The target is a bacterial Dabb family protein: MVKHIVMWKHGDNFTKDEKKEHAKIIKESLEALKDKVPGVISIKVITEPLPSGSGDADLILDSSFESVEALNNYQVHPEHVKAATFVRSVVKDRKCIDYYE

The starting minibinder: MSEEEREERRRKKNERLAIAFFRYAMRQMDKMMKAKSVEEAERIYRKIYRKMRRLFRENRFREAHKRLLRAMVRTAREYVDAMEAAEEAAASQ

None of these binders was made or tested; all structures and effects on binding are predictions.

## Mutant 1: Ala64 to Pro

Changing Ala64 to Pro in the binder's helix 3 is predicted to boost binding. Alanine touches only target Phe14, while the proline ring also reaches Asn13 and may fit this loop more snugly. Nearby, binder His65 gains a hydrogen bond to target Glu18, and binder Arg62 lets go of target Asn13 and Glu18. This mutant becomes the template, the design on which further mutations are made.

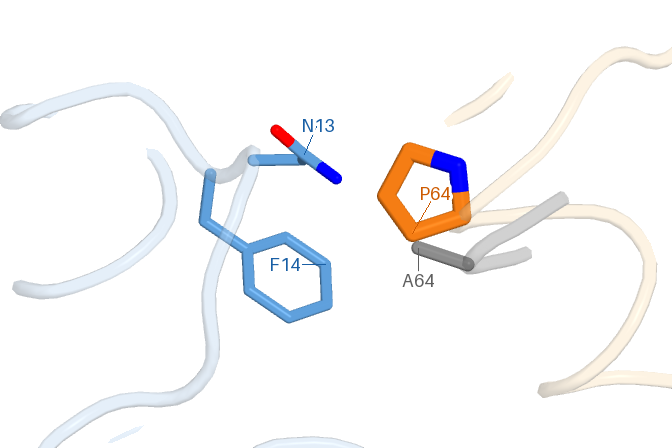
Ala64 to Pro beside target Asn13 and Phe14, with the old side chain gray, the new one orange and target residues blue. Dashes in these pictures mark polar contacts in a single prediction; a bond that most other predictions lack is treated as absent in the text.

## Mutant 2: Met33 to Arg

With Met33 to Arg in helix 1, the design ranks lower. Methionine lies against target Pro78, Glu79 and Lys82, but arginine keeps only Pro78. A flexible nonpolar chain probably covers this patch better than a charged one.

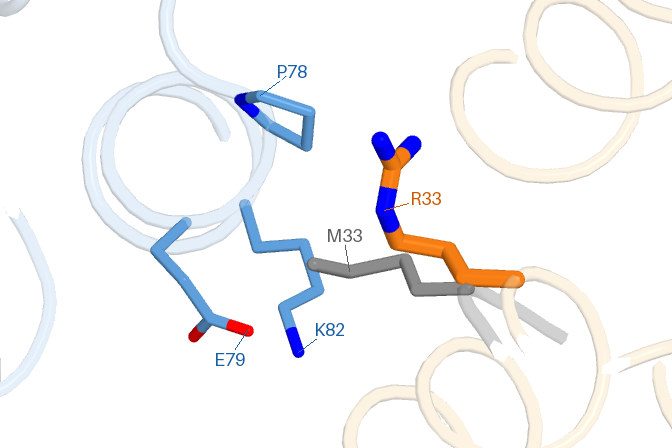
Met33 to Arg, with target Pro78, Glu79 and Lys82.

## Mutant 3: Met26 to Trp

Met26 to Trp in helix 1 leaves predicted binding essentially unchanged. The indole keeps methionine's contact with target Lys82 and adds Ser29 and Ala83. Touching more surface brings no clear benefit here, so the template keeps methionine.

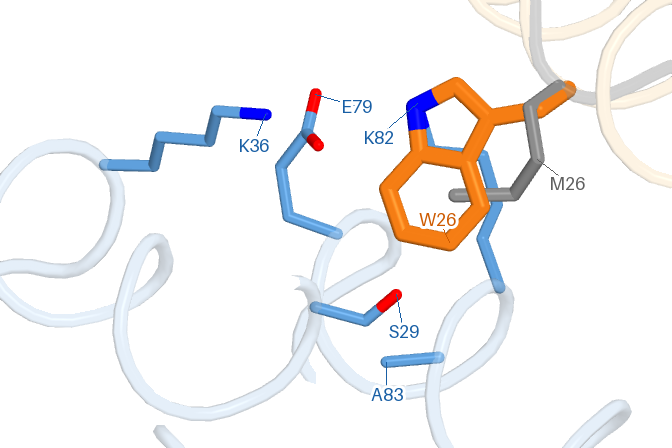
Met26 to Trp, with target Ser29, Lys82 and Ala83.

## Mutant 4: Met33 to Asn, His65 to Trp

Together, Met33 to Asn and His65 to Trp are predicted to diminish binding sharply. The shorter Asn33 only grazes target Pro78, Glu79 and Lys82. In helix 3, Trp65 loses histidine's hydrogen bond to target Glu18 and makes little contact despite its size. Either loss could explain the drop.

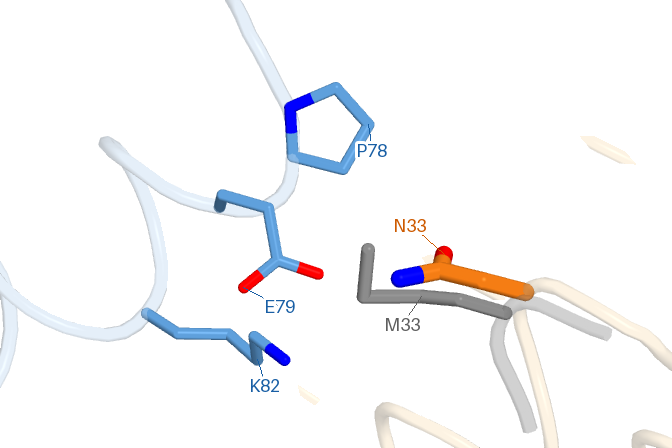
Met33 to Asn, with target Pro78, Glu79 and Lys82.

## Mutant 5: Ile19 to Val, Phe22 to Trp

The helix 1 mutant carrying Ile19 to Val and Phe22 to Trp is predicted to bind worse. Valine still meets target Ile25, and tryptophan keeps target Phe86 while also reaching Ile25. The contacts don't explain the decline.

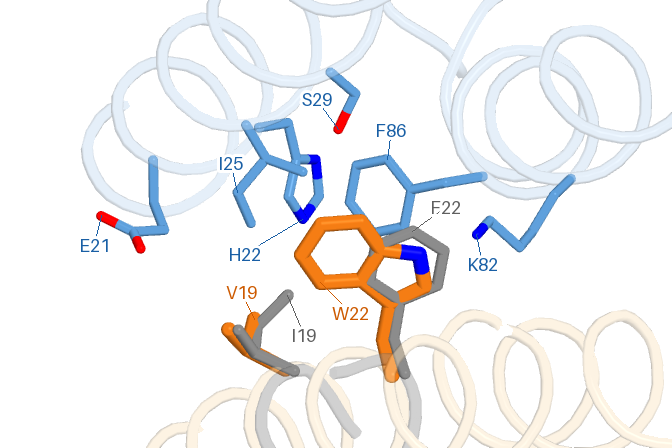
Ile19 to Val and Phe22 to Trp, with target residues including Ile25 and Phe86.

## Mutant 6: Leu68 to Asn, Tyr79 to Ser

Predicted binding is reduced by Leu68 to Asn plus Tyr79 to Ser, both in helix 3. Asn68 hydrogen-bonds to the backbone of target Ser89 but gives up leucine's contact with Val90. The small Ser79 no longer rests against target Pro78. The new polar contact apparently fails to repay the lost nonpolar packing.

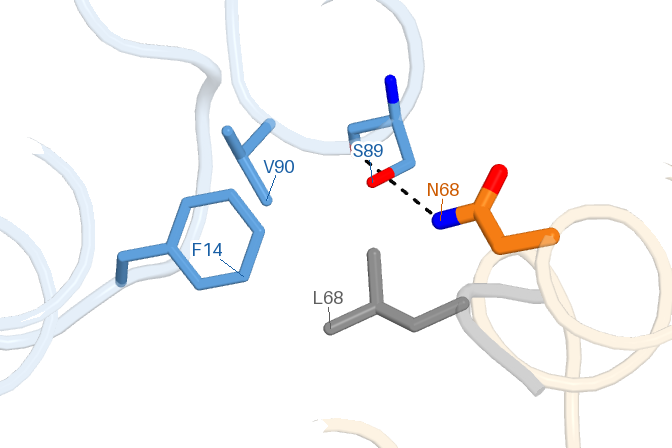
Leu68 to Asn, with target Phe14, Ser89 and Val90.

## Mutant 7: Glu15 to Leu

Glu15 to Leu in helix 1 ranks far lower. Removing a negative charge beside target Glu18 might look helpful, and leucine still touches that residue. However, the glutamate also hydrogen-bonds to target His22, and losing that link with nothing in return is a plausible cause.

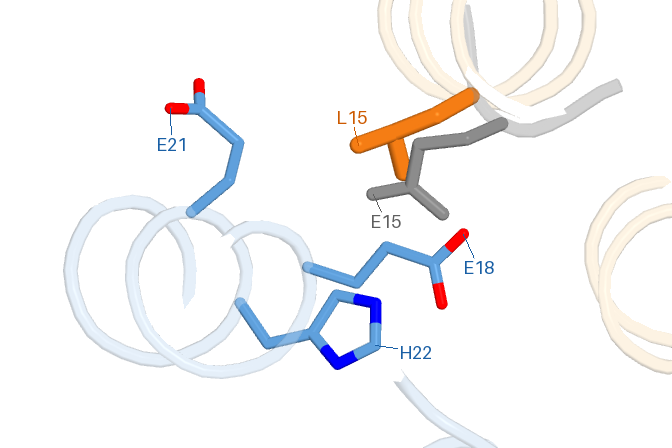
Glu15 to Leu, with target Glu18, Glu21 and His22.

## Mutant 8: Glu15 to Asp, Phe22 to Tyr

With Glu15 to Asp and Phe22 to Tyr, the design is predicted to bind much more weakly. Aspartate keeps both the bond to target His22 and the like-charge approach to Glu18, while tyrosine adds target Ile25 to Phe86. These contacts offer little explanation, though elsewhere binder His65 loses its hydrogen bond to target Glu18, which may contribute.

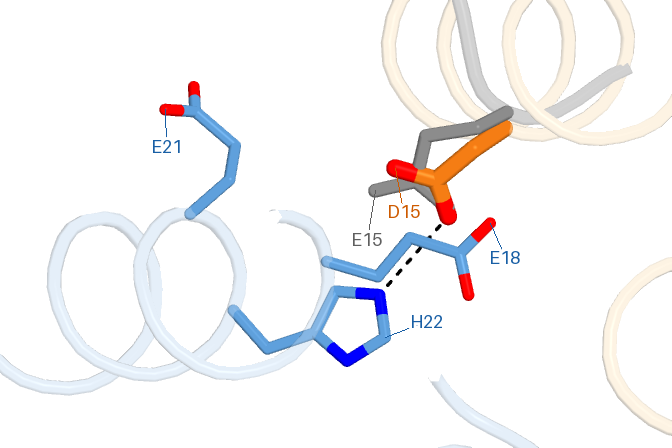
Glu15 to Asp, with target Glu18, Glu21 and His22.

## Mutant 9: Glu15 to His, Phe22 to Asn

Pairing Glu15 to His with Phe22 to Asn improves predicted binding. Histidine preserves the hydrogen bond to target His22 and nestles against Glu18, Glu21 and His22 without bringing a negative charge to this acidic patch. Asn22 still touches target Phe86. Relief of repulsion is a reasonable explanation, although neither mutation is tested alone. Both enter the template.

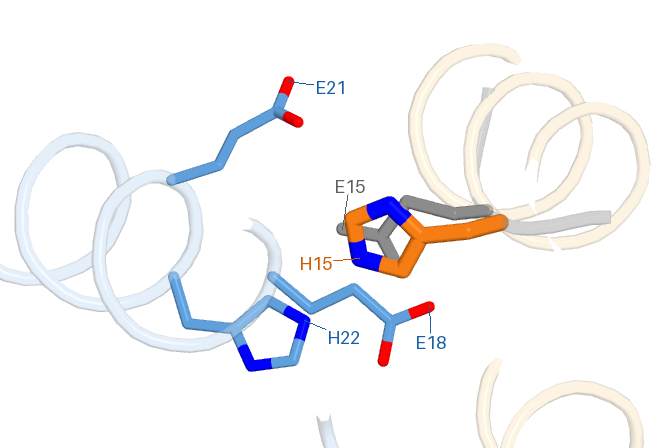
Glu15 to His, with target Glu18, Glu21 and His22.

## Mutant 10: His15 to Phe, Leu68 to Ile

His15 to Phe with Leu68 to Ile ranks about level with the template, which stays as it is. Phenylalanine lies against target Glu18 and Glu21 but loses His22. Isoleucine keeps target Val90 and trades Phe14 and Ser89 for Phe86. The hydrogen bond to target His22 thus seems dispensable here, perhaps because the ring or the isoleucine compensates.

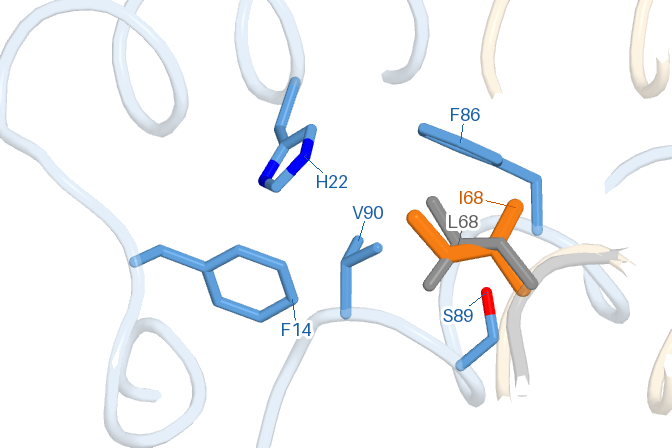
Leu68 to Ile, with target Phe14, Phe86, Ser89 and Val90.

## Mutant 11: Arg11 to Tyr, Met26 to Tyr

Predicted binding falls steeply with Arg11 to Tyr and Met26 to Tyr, both in helix 1. Tyr11 hydrogen-bonds to target Glu18 and the Asn13 backbone, but arginine's salt bridge to Glu18 and contact with Thr15 are gone. Tyr26 still meets target Lys82. Since position 26 tolerates tryptophan, the lost charge is the likelier, though unproven, cause.

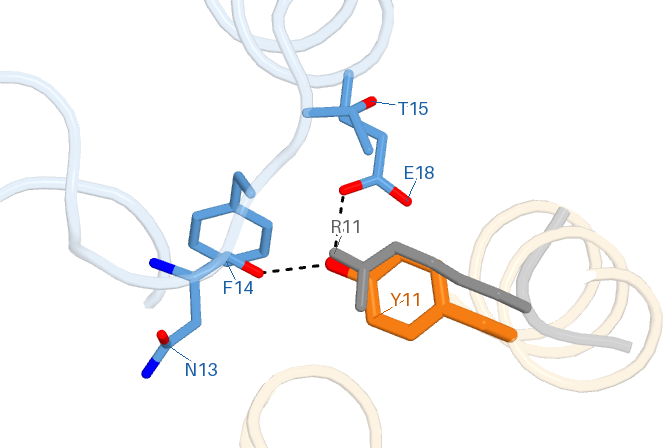
Arg11 to Tyr, with target Asn13, Phe14, Thr15 and Glu18.

## Mutant 12: His15 to Arg, Tyr79 to Phe

The combination of His15 to Arg and Tyr79 to Phe is predicted to bind far worse. Arginine looks suited to an acidic patch, yet it forms no salt bridge and touches only target Glu18, losing Glu21 and His22. Phe79 keeps target Pro78 and adds Val81 and Lys82, so suspicion falls mainly on the arginine.

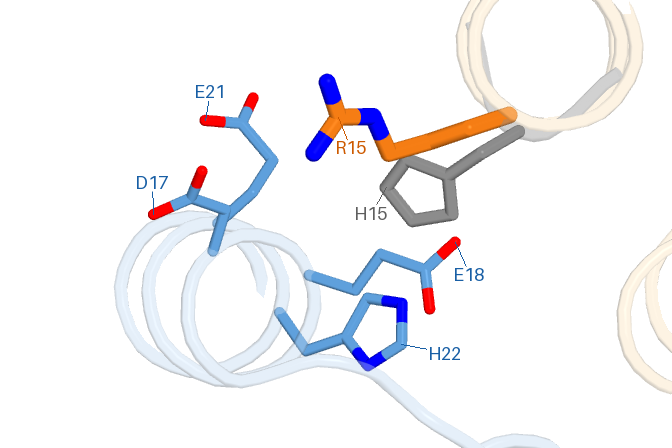
His15 to Arg, with target Asp17, Glu18, Glu21 and His22.

## Mutant 13: His15 to Phe, His65 to Glu

His15 to Phe alongside His65 to Glu is predicted to diminish binding. Phe15 covers the same target residues as histidine, without the hydrogen bond. Glu65 gives up target Phe14 and Glu18 and finds no lasting partner. Because Phe15 is tolerated in mutant 10, replacing a partner of target Glu18 with a like charge is probably the larger problem.

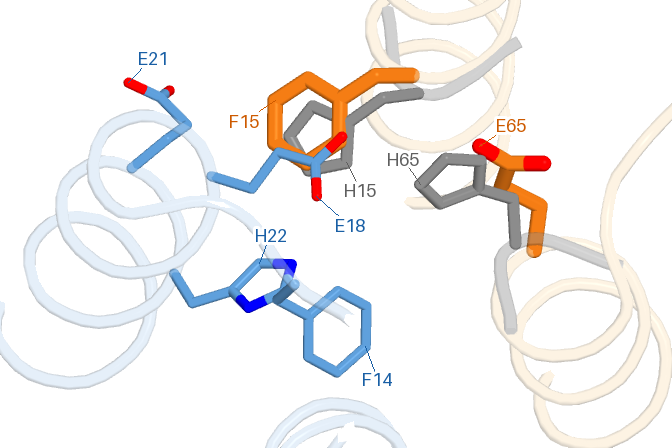
His15 to Phe and His65 to Glu, with target Phe14, Glu18, Glu21 and His22.

## Mutant 14: His15 to Leu, Ala71 to Ser

His15 to Leu, combined with Ala71 to Ser in helix 3, ranks far lower. The binder cannot be placed reliably on the target, so there are no new contacts to interpret. The result echoes leucine's showing in mutant 7, though the serine may also play a part.

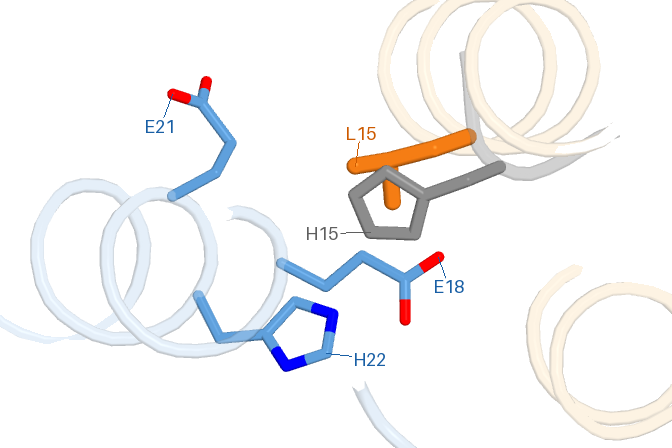
His15 to Leu, with target Glu18, Glu21 and His22.

## Mutant 15: Pro64 to Arg, Leu68 to Ile

After Pro64 to Arg and Leu68 to Ile, predicted binding is about the same. Arg64 keeps proline's contacts and hydrogen-bonds to the backbone of target Asn13, but binder Arg11 loses its own bond there, so the effects may cancel. Isoleucine again settles against target Phe86 and Val90. The template is retained.

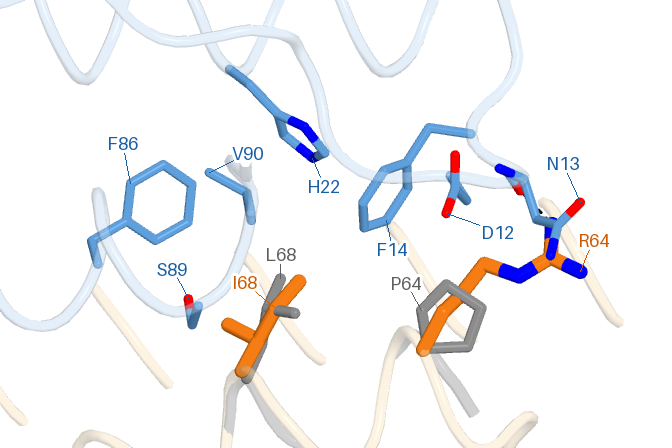
Pro64 to Arg and Leu68 to Ile, with target Asn13, Phe14, Phe86 and Val90.

## Mutant 16: Leu68 to Ile, Ala71 to Asn

The mutant with Leu68 to Ile and Ala71 to Asn is predicted to bind more tightly. Alanine hardly reaches target Thr85 and Ser89, whereas the longer asparagine hydrogen-bonds to Ser89. Ile68 sits against target Phe86 and Val90. Earlier pairs containing Ile68 are neutral, which suggests that the asparagine helps, perhaps by engaging the serine that isoleucine leaves free. Both mutations join the template.

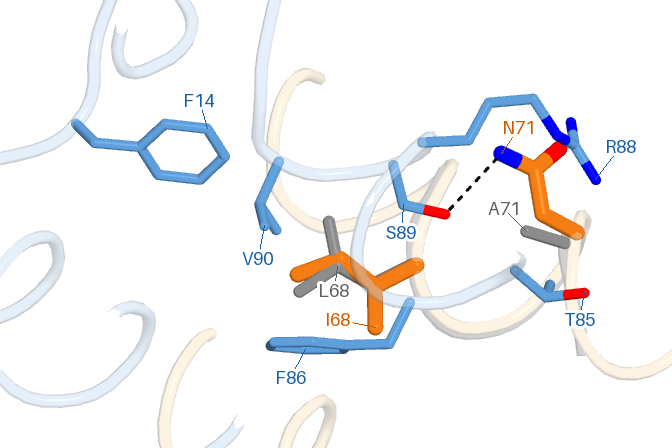
Leu68 to Ile and Ala71 to Asn, with target Thr85, Phe86, Ser89 and Val90.

## Mutant 17: Ile68 to Glu

Ile68 to Glu greatly reduces predicted binding. Glutamate leaves target Phe86 and lies against Phe14, Ser89 and Val90, a largely nonpolar setting where stripping water from a carboxylate is probably costly. Binder His15 also switches its hydrogen bond from target His22 to Glu21. The template keeps isoleucine.

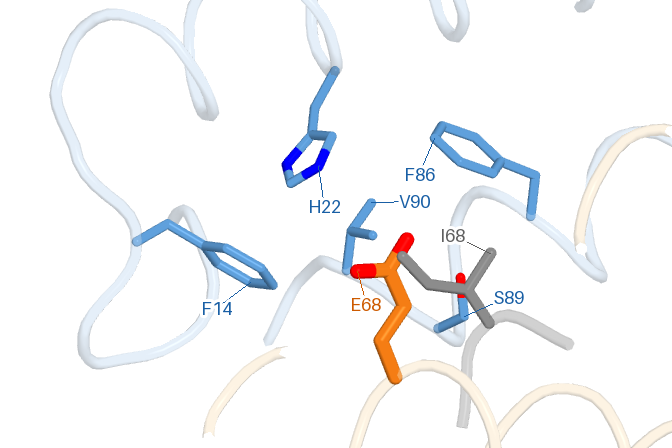
Ile68 to Glu, with target Phe14, His22, Phe86, Ser89 and Val90.

## What this target wants from a binder

Mutant 16 is the best design overall and ranks far higher than the start. It carries Glu15 to His, Phe22 to Asn, Ala64 to Pro, Leu68 to Ile and Ala71 to Asn, and its interface is predicted with confidence.

Its sequence: MSEEEREERRRKKNHRLAIAFNRYAMRQMDKMMKAKSVEEAERIYRKIYRKMRRLFRENRFREPHKRILRNMVRTAREYVDAMEAAEEAAASQ

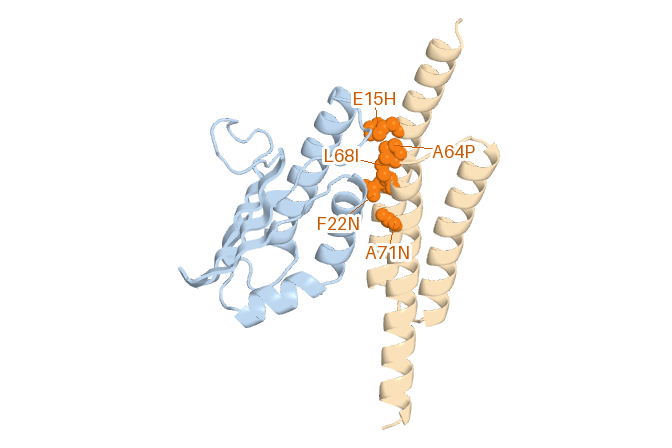
The final complex, with the target pale blue, the binder pale orange and side chains that differ from the start as orange spheres.

Around target Glu18, the predictions favor well-placed polar partners on the binder: Arg11 for a salt bridge and His65 for a hydrogen bond. Binder position 15 does well with a ring, either histidine bonding to target His22 or, alongside Ile68, phenylalanine.

Elsewhere they mostly favor nonpolar cover: Pro64 on target Asn13 and Phe14, Ile68 on target Phe86 and Val90, Ile19 on target Ile25, and Met33 and Tyr79 around target Pro78. Binder Asn71 and Thr75 add hydrogen bonds to target Ser89 and Thr85, respectively.

On the binder, the predictions argue most directly against leucine at 15, arginine at 33 and glutamate at 68. Paired mutations also caution against aspartate or arginine at 15, against giving up Arg11 or His65, and against larger aromatics at 22, even when they touch more of the target.